Nanobody variants against bacterial ribosomal protein uL24

Target sequence: MKVKKGDKVLVIKGRDRGKSGHVASADHQLGKVKVEGVNIHKRHQRRGGQNRQPGGIVEVVAAMPVESVMLICPSCNHPTRVGYHRIGEVKKRVCRVCKAIIEDVKK

Starting nanobody sequence: EVQLVESGGGLVQPGGSLTLSCAASGFTIYDAYMAWYRQAPGKKRELVAYIFGDRNTDYMKSVKGRFTISRDNAKNSVYLQMNSLRAEDTAVYYCAAFDVRRLETYWGQGTLVTVSS

In silico complex, binder last:
């Protein structure tokens, strides 16, 4: 998947177009990502009924299609399509704007 | 054909102000990520500010509060108002665009800003 957990991304489609944030999770099979601070939905939380707490409104980060975001290169800070280059036994992501290697961010 | 033409650079004293303009042709800036970058001699090009979508702007830390990016869709132009200029702001300033529809990046030729006594 072109976009991985920890990457900084720019939202290019939808109601959050223009916002940016770091990828909190990426689901390769569904083609979906969750981005911190983006696509936040309010949900009525009903769990309070057991202890007589009124239902609360909580904010949850909802997944969005991966095609709605674009990676922001950590080297040049420009939105970019991701290229690939083989280095030794591994394929590395490469920024198509500045040609720098885009290193994976570990958990 | 896409063109970005910067103007407004020049020599200015510390504490002064300058307005950079970037006129775009060949695409509509309305839906583009528009940005200013700068490059000082011997340094890497760095993002100064961007504007994208409705009212979504951001700035590098060292210019926040001093610089303002804006756009005029009718003139298809982007501006960088630079106030309280410092010597470290000396650089060639480049207008850049990311066309979301074509997924293409465009760069201007740059305009020199020199902040010196």
């Amino acid at each position: 998947m072109k976009v991985k957990k920890g990457d900084k991304v720019l939202v290019i489609k939808g109601r959050d177009r223009g916002k940016s944030g770091h990828v909190a999770s990426a689901d390769h099979q569904l083609g979906k990502v969750k981005v911190e601070g983006v696509n936040i939905h309010k949900r009525h939380q009903r769990r309070g009924g057991q202890n007589r707490q009124p239902g609360g409104i909580v904010e949850v980060v909802a997944a969005m299609p991966v095609e709605s975001v674009m990676l922001i290169c950590p080297s040049c800070n420009h939105p970019t399509r991701v290229g690939y280059h083989r280095i030794g036994e591994v394929k590395k992501r490469v920024c198509r704007v500045c040609k720098a290697i885009i290193e994976d961010v570990k958990k | 054909e896409v063109q970005l033409v910067e103007s407004g650079g020049g020599l200015v004293q510390p504490g002064g102000s300058l307005t950079l303009s970037c006129a775009a042709s060949g695409f509509t800036i309305y839906d583009a990520y528009m940005a200013w970058y700068r490059q000082a001699p011997g340094k890497k090009r760095e993002l100064v500010a961007y504007i994208f979508g409705d009212r979504n702007t951001d700035y590098m830390k060292s210019v926040k509060g001093r610089f303002t990016i804006s756009r005029d869709n009718a003139k298809n132009s982007v501006y960088l108002q630079m106030n309280s200029l410092r010597a470290e702001d000396t650089a060639v300033y480049y207008c850049a665009a990311f066309d979301v529809r074509r997924l293409e990046t465009y760069w201007g030729q740059g305009t020199l800003v020199t902040v010196s006594s």

The target was uL24, a protein of the bacterial large ribosomal subunit, and the binder was a 117-residue nanobody (VHH). Residues are numbered sequentially along each chain, without an antibody numbering scheme. Every structure was predicted, and every binding outcome was inferred from those structures rather than measured.

The site on the target comprised strand residues Lys8, Leu10, Val11, Gly18 to Gly21, Met70, Ile72 and Asn77 to Pro79, with loop residues Ile12, Arg17, Cys76 and Arg81. In the starting binder, CDR1 formed a salt bridge from Asp31 to target Arg17 and placed Tyr33 against target Leu10 and Pro79. CDR2 lay over target Leu10, Ile12, Arg17 and Gly18, while CDR3 reached target Ile12, Met70, His78, Pro79 and Arg81. The binder's framework residues Tyr37 and Leu47 met the target around Asn77 and His78. Each round was built on the best design so far and compared with it.

Round 1. Tyr50Trp, in CDR2, reduced predicted binding. The tyrosine had only grazed target Gly18 and Ser20, and with tryptophan the binder could not be placed reliably. The larger ring may have been hard to accommodate, though no contacts were available to confirm this. The starting design was kept.

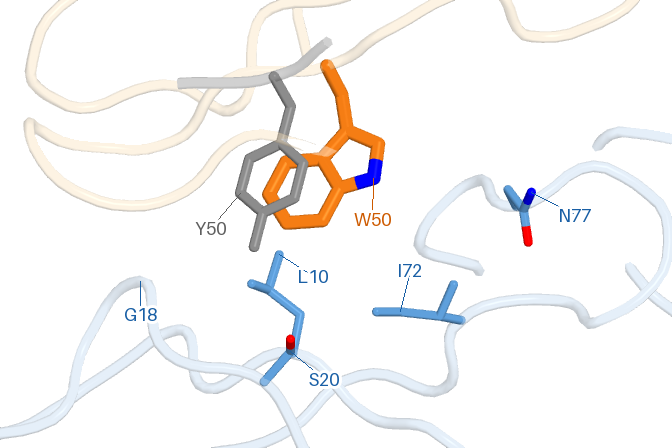
Tyr50Trp is shown near target Gly18, Ser20 and Ile72, with the old side chain in gray, the new one in orange and target residues in blue. Only one of the repeated predictions is pictured each time, with dashes for its possible hydrogen bonds; only those that persist from model to model count as bonds in the text.

Round 2. Val100Thr, in CDR3, was favored by the calculation. Both side chains rested against target Ile12, and elsewhere binder Tyr37 lost its hydrogen bond to the backbone of target Asn77. Threonine keeps valine's branched shape but replaces a methyl with a hydroxyl, which might suit a partly exposed position. The contacts themselves did not explain the gain. Thr100 was carried forward.

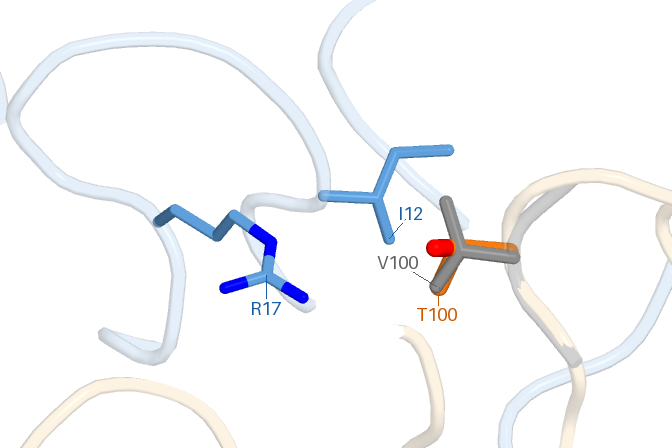
Val100Thr is shown with target Ile12 and Arg17.

Round 3. With Tyr33Phe, in CDR1, predicted binding was reduced. Tyr33 had lain against target Leu10, His78 and Pro79, whereas the variant had no dependable bound arrangement. Only the hydroxyl was removed, which suggested that its polarity or extra reach was useful here. The edit was dropped.

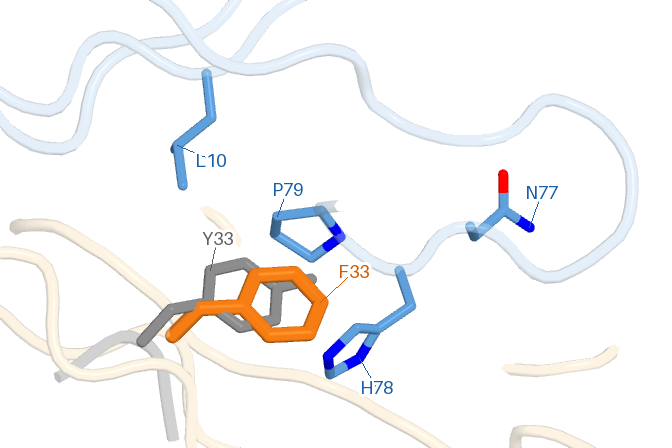
Tyr33Phe is shown with target Leu10, His78 and Pro79.

Round 4. The calculation strongly disfavored Phe52Leu, in CDR2. The phenyl ring had spanned target Leu10, Ile12, Arg17 and Gly18, and with leucine the complex became uncertain. Leucine is also hydrophobic, so this arrangement probably relied on the breadth and flatness of the ring. Phe52 stayed.

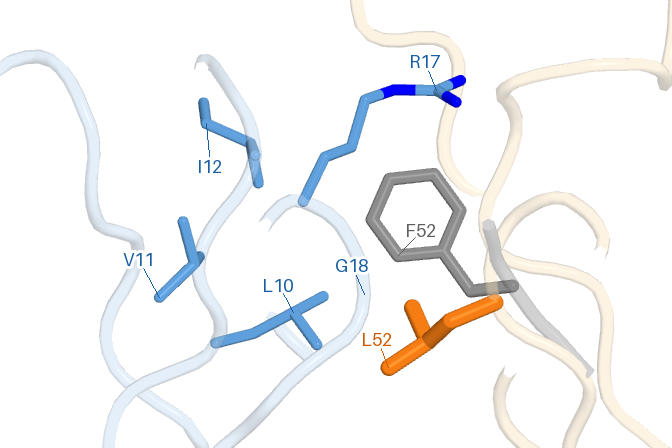
The Phe52Leu variant is laid onto the earlier design's pose, beside target Leu10, Ile12, Arg17 and Gly18.

Round 5. Thr105Ile, in CDR3, greatly reduced predicted binding. Threonine had both touched target His78 and hydrogen-bonded to it, while the variant yielded no trustworthy placement. Isoleucine is bulkier and has no hydroxyl to offer the histidine, and either difference could have contributed. The edit was not kept.

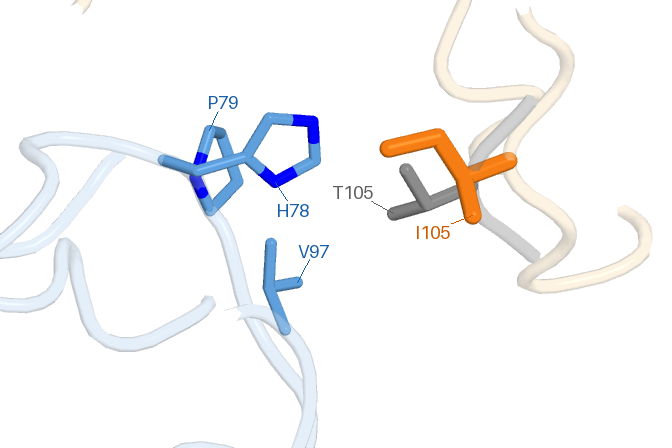
Thr105Ile is shown with target His78, Pro79 and Val97.

Round 6. Tyr33Trp, in CDR1, greatly improved predicted binding. Tryptophan met the same target residues as tyrosine: Leu10, His78 and Pro79. Elsewhere, binder Tyr37 gained a hydrogen bond to the backbone of target Cys76, and binder Asp31 lost its salt bridge to target Arg17. The indole may have covered this largely nonpolar patch more fully while retaining a hydrogen-bond donor, which phenylalanine lacked. The best design so far now carried Trp33 and Thr100.

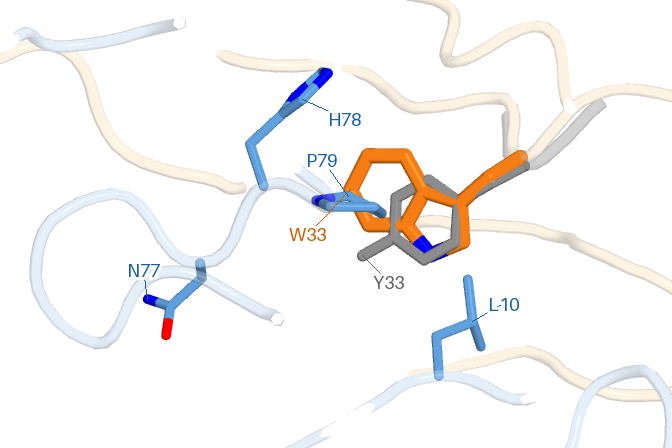
Tyr33Trp is shown with target Leu10, Asn77, His78 and Pro79.

Round 7. Asn56Asp, in CDR2, was disfavored by the calculation. Both residues sat against target Gly18, so the contacts offered no explanation. One possibility was the cost of partly burying a carboxylate without a direct charged partner. Asn56 was retained.

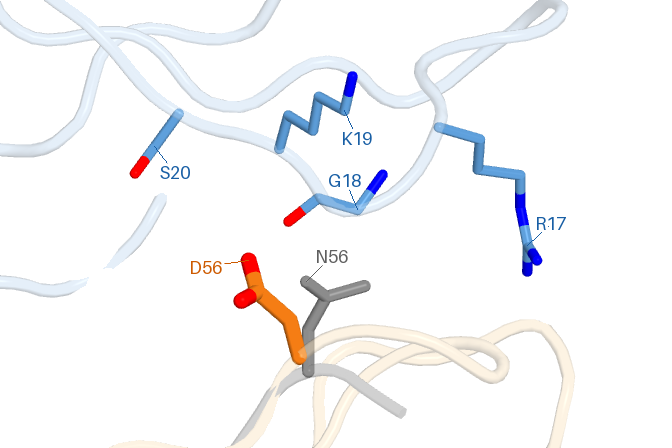
Asn56Asp is shown with target Arg17, Gly18, Lys19 and Ser20.

Round 8. Predicted binding was sharply reduced by Phe98Met/Thr100Pro, both in CDR3. Methionine kept the contacts with target Met70 and Pro79, and proline kept the one with target Ile12. The backbone of binder Asp31 gained a hydrogen bond to target Arg17 and binder Leu103 reached target Met70, but binder Tyr37 lost its bond to the target Cys76 backbone. Removing the aromatic ring or constraining the loop with proline could each have been costly, and this round could not separate them. Neither edit was kept.

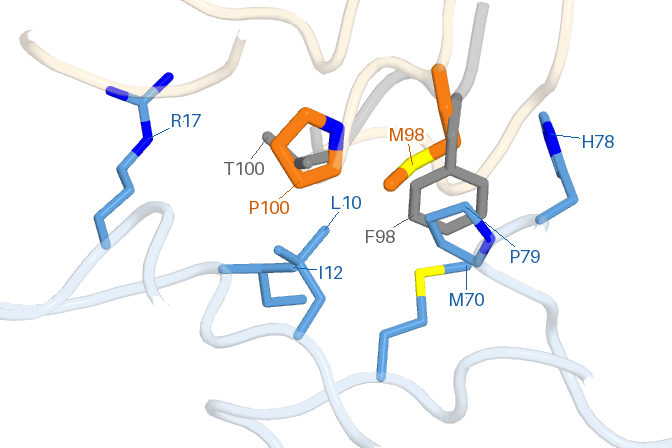
Phe98Met/Thr100Pro is shown with target Ile12, Arg17, Met70 and Pro79.

Round 9. Ala97Lys/Phe98Tyr, in CDR3, was strongly disfavored by the calculation. Ala97 had made only glancing contact with target His78, and Phe98 had leaned on target Met70 and Pro79. The variant's position on the target was unresolved. A long charged chain in place of alanine, or a hydroxyl on a nonpolar patch, might have been responsible. Both edits were discarded.

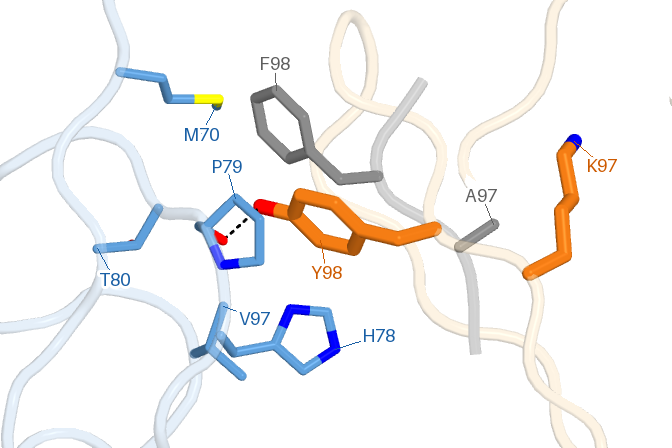
Ala97Lys/Phe98Tyr is shown with target Met70, His78 and Pro79.

Round 10. Phe52Leu/Gly53Asp, in CDR2, greatly reduced predicted binding. Phe52 had covered target Leu10, Ile12, Arg17 and Gly18, with Gly53 just brushing that arginine, and the variant gave no reliable complex. Leu52 alone had been very costly in round 4 and may have accounted for the result. An acidic residue near the arginine did not rescue it, and the pair was dropped.

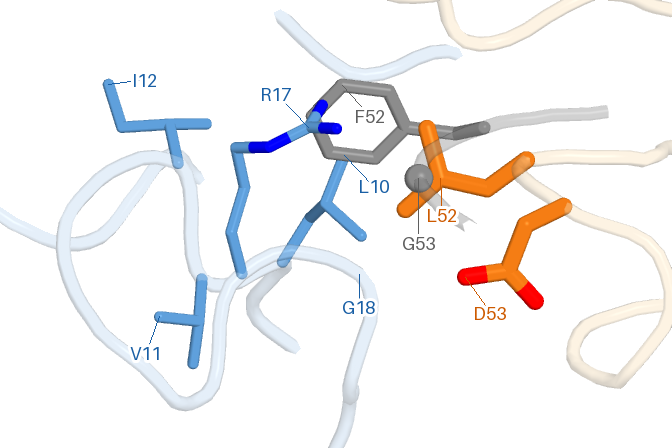
Phe52Leu/Gly53Asp is shown with target Leu10, Ile12, Arg17 and Gly18.

Round 11. Tyr30Phe, in CDR1, left predicted binding essentially unchanged. Both residues hydrogen-bonded to target Arg17 through their backbone, which probably explained why the side-chain hydroxyl mattered little. The best design so far kept Tyr30.

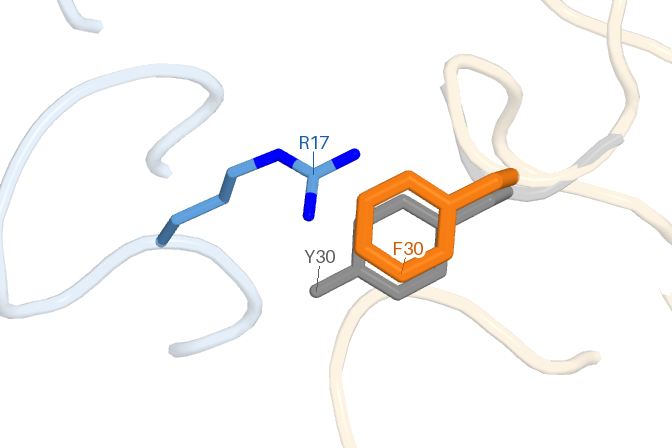
Tyr30Phe is shown with target Arg17.

Round 12. The calculation strongly disfavored Trp33Phe/Thr100Leu, spanning CDR1 and CDR3. Trp33 had covered target Leu10, His78 and Pro79, and Thr100 had touched target Ile12. The variant could not be positioned with confidence. Rounds 3 and 6 made Phe33 a likely contributor, but the effect of Leu100 was not isolated. Neither edit went forward.

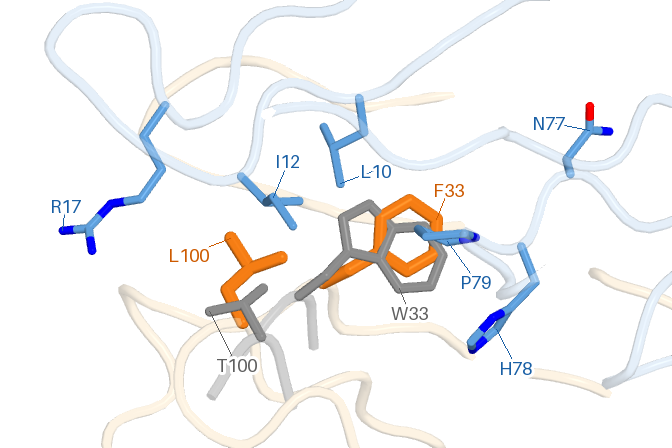
Trp33Phe/Thr100Leu is shown with target Leu10, Ile12, His78 and Pro79.

Round 13. Leu103Tyr, in CDR3, reduced predicted binding. Leucine had rested on target Arg81 and hydrogen-bonded to it through the binder backbone. Tyrosine preserved both interactions and also reached target Ile12 and Met70. The contacts therefore did not account for the loss, and touching more of the target was no guarantee of a better prediction. Leu103 stayed.

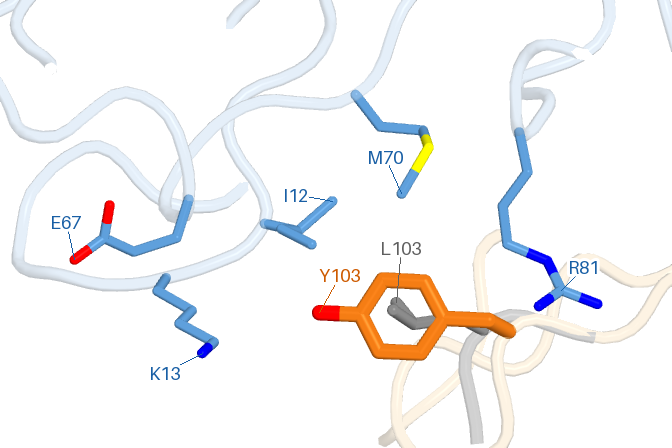
Leu103Tyr is shown with target Ile12, Met70 and Arg81.

Round 14. With Phe52Gln, in CDR2, predicted binding was greatly reduced. The ring's contacts with target Leu10, Ile12, Arg17 and Gly18 gave way to an uncertain complex. A flexible polar amide was presumably a poor substitute on that mostly nonpolar surface. The edit was set aside.

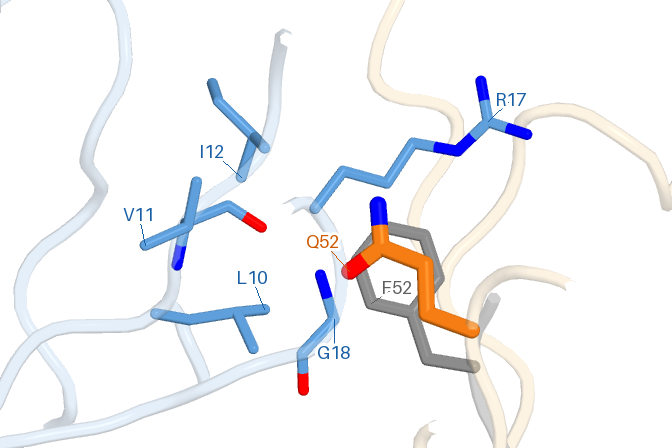
Phe52Gln is shown with target Leu10, Ile12, Arg17 and Gly18.

Round 15. Phe98Ile, in CDR3, was strongly disfavored by the calculation. Isoleucine still met target Met70 and Pro79 and added His78. However, binder Tyr37 lost its hydrogen bond to the target Cys76 backbone, and binder Thr105 lost contact with target Val97. A branched aliphatic chain may have seated this part of the interface less well than a flat ring, a reading consistent with round 8. Phe98 was retained.

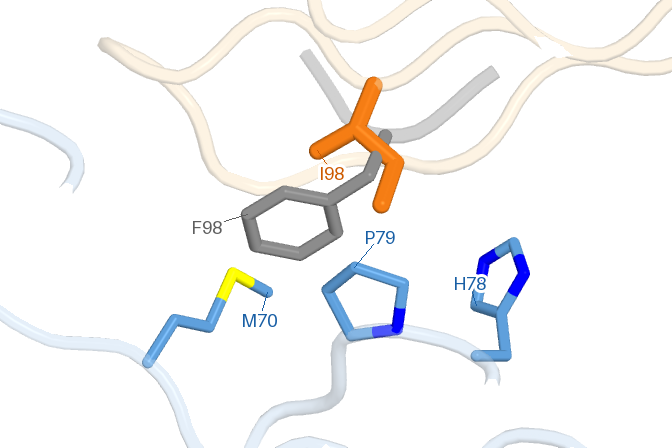
Phe98Ile is shown with target Met70, His78 and Pro79.

Round 16. Predicted binding was reduced by Thr105Asn, in CDR3. Asparagine preserved the hydrogen bond to target His78 but lost threonine's close packing against target His78 and Val97. Together with round 5, this suggested that the position benefited from both a polar group and a compact shape. Thr105 stayed.

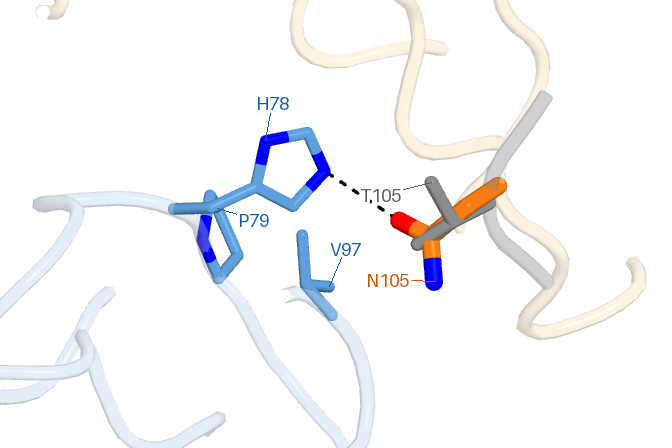
Thr105Asn is shown with target His78, Pro79 and Val97.

Round 17. Gly53Glu, in CDR2, sharply reduced predicted binding. Glycine had lain just within reach of target Arg17, and with glutamate no convincing complex emerged, despite the opposite charges. The loop may have needed glycine's small size or backbone freedom, which would also fit round 10. The edit was dropped.

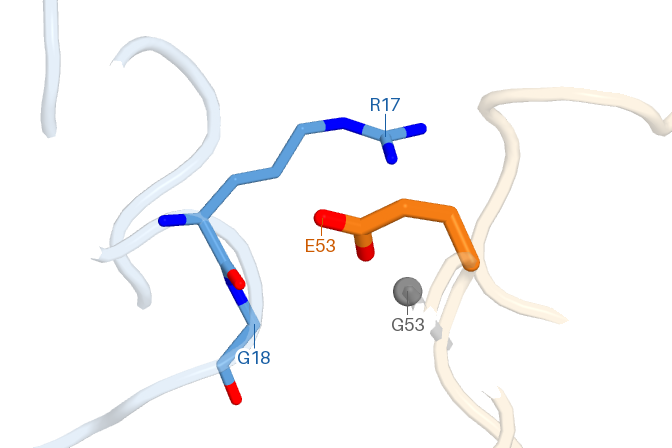
The Gly53Glu variant is laid onto the earlier design's pose, beside target Arg17 and Gly18.

Round 18. Phe52Thr/Asp54Asn, in CDR2, improved predicted binding. The binder shifted on the target. Where Phe52 had covered target Leu10, Ile12, Arg17 and Gly18, Thr52 touched target Leu10 and Ser20 and hydrogen-bonded to the serine. Asp54 had lacked a steady partner, whereas Asn54 lay against target Lys19 and bonded to the target Ser20 backbone. Binder Trp33 gained a hydrogen bond to the target Asn77 backbone, and binder Asp31 and Tyr50 gained contacts with target Arg17 and Ile72, respectively. Hydrogen bonds were lost from binder Tyr30 to target Arg17 and from binder Tyr37 to target Cys76 and His78. The new polar contacts in the shifted pose may have made the ring dispensable, although neither edit could be credited alone. Both were kept.

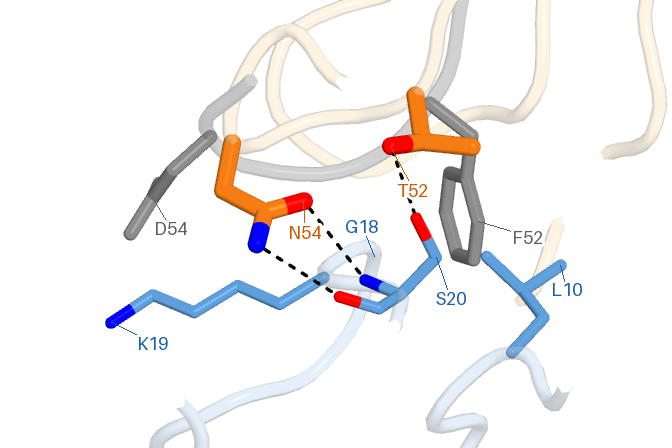
Phe52Thr/Asp54Asn is shown with the old binder laid onto the new pose, beside target Leu10, Gly18, Lys19 and Ser20.

The design from round 18 was the best overall. It carried Tyr33Trp/Phe52Thr/Asp54Asn/Val100Thr, its interface was modelled with confidence, and its predicted binding was greatly improved over the start.

Final nanobody sequence: EVQLVESGGGLVQPGGSLTLSCAASGFTIYDAWMAWYRQAPGKKRELVAYITGNRNTDYMKSVKGRFTISRDNAKNSVYLQMNSLRAEDTAVYYCAAFDTRRLETYWGQGTLVTVSS

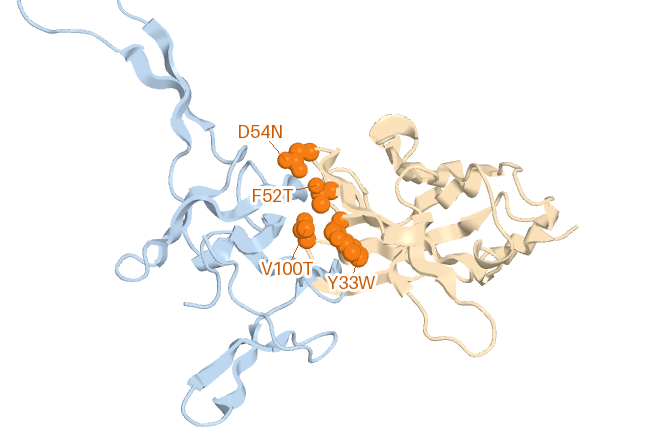
The whole final complex is shown with the target in pale blue, the binder in pale orange and the side chains that differ from the start as orange spheres.

Against this target, the predictions favored two aromatic binder residues over the patch formed by target Leu10, Met70, His78 and Pro79. Position 33 did best with a large ring bearing a hydrogen-bond donor, with tryptophan well ahead of tyrosine and phenylalanine last. Position 98 did best with phenylalanine. Compact polar side chains were preferred on either side: binder Thr100 against target Ile12, and binder Thr105 hydrogen-bonded to target His78.

In CDR2, the predictions supported two arrangements. One spread binder Phe52 over target Leu10, Ile12, Arg17 and Gly18. The more favored one paired Thr52 with Asn54, which joined binder Asn56 in hydrogen-bonding to target Ser20. In that model, binder Gly53 also made a backbone-to-backbone hydrogen bond with target Gly18, and binder Asp58 formed a salt bridge with target Lys8.

The predictions argued against leucine or glutamine as lone replacements at binder position 52, isoleucine at 98, isoleucine or asparagine at 105, and the bulkier Trp50 and Tyr103. Acidic residues at 53 and 56 were also disfavored, even though the neighboring target surface was basic. These preferences were all computed before the pose shifted, so they may not all carry over to the final arrangement.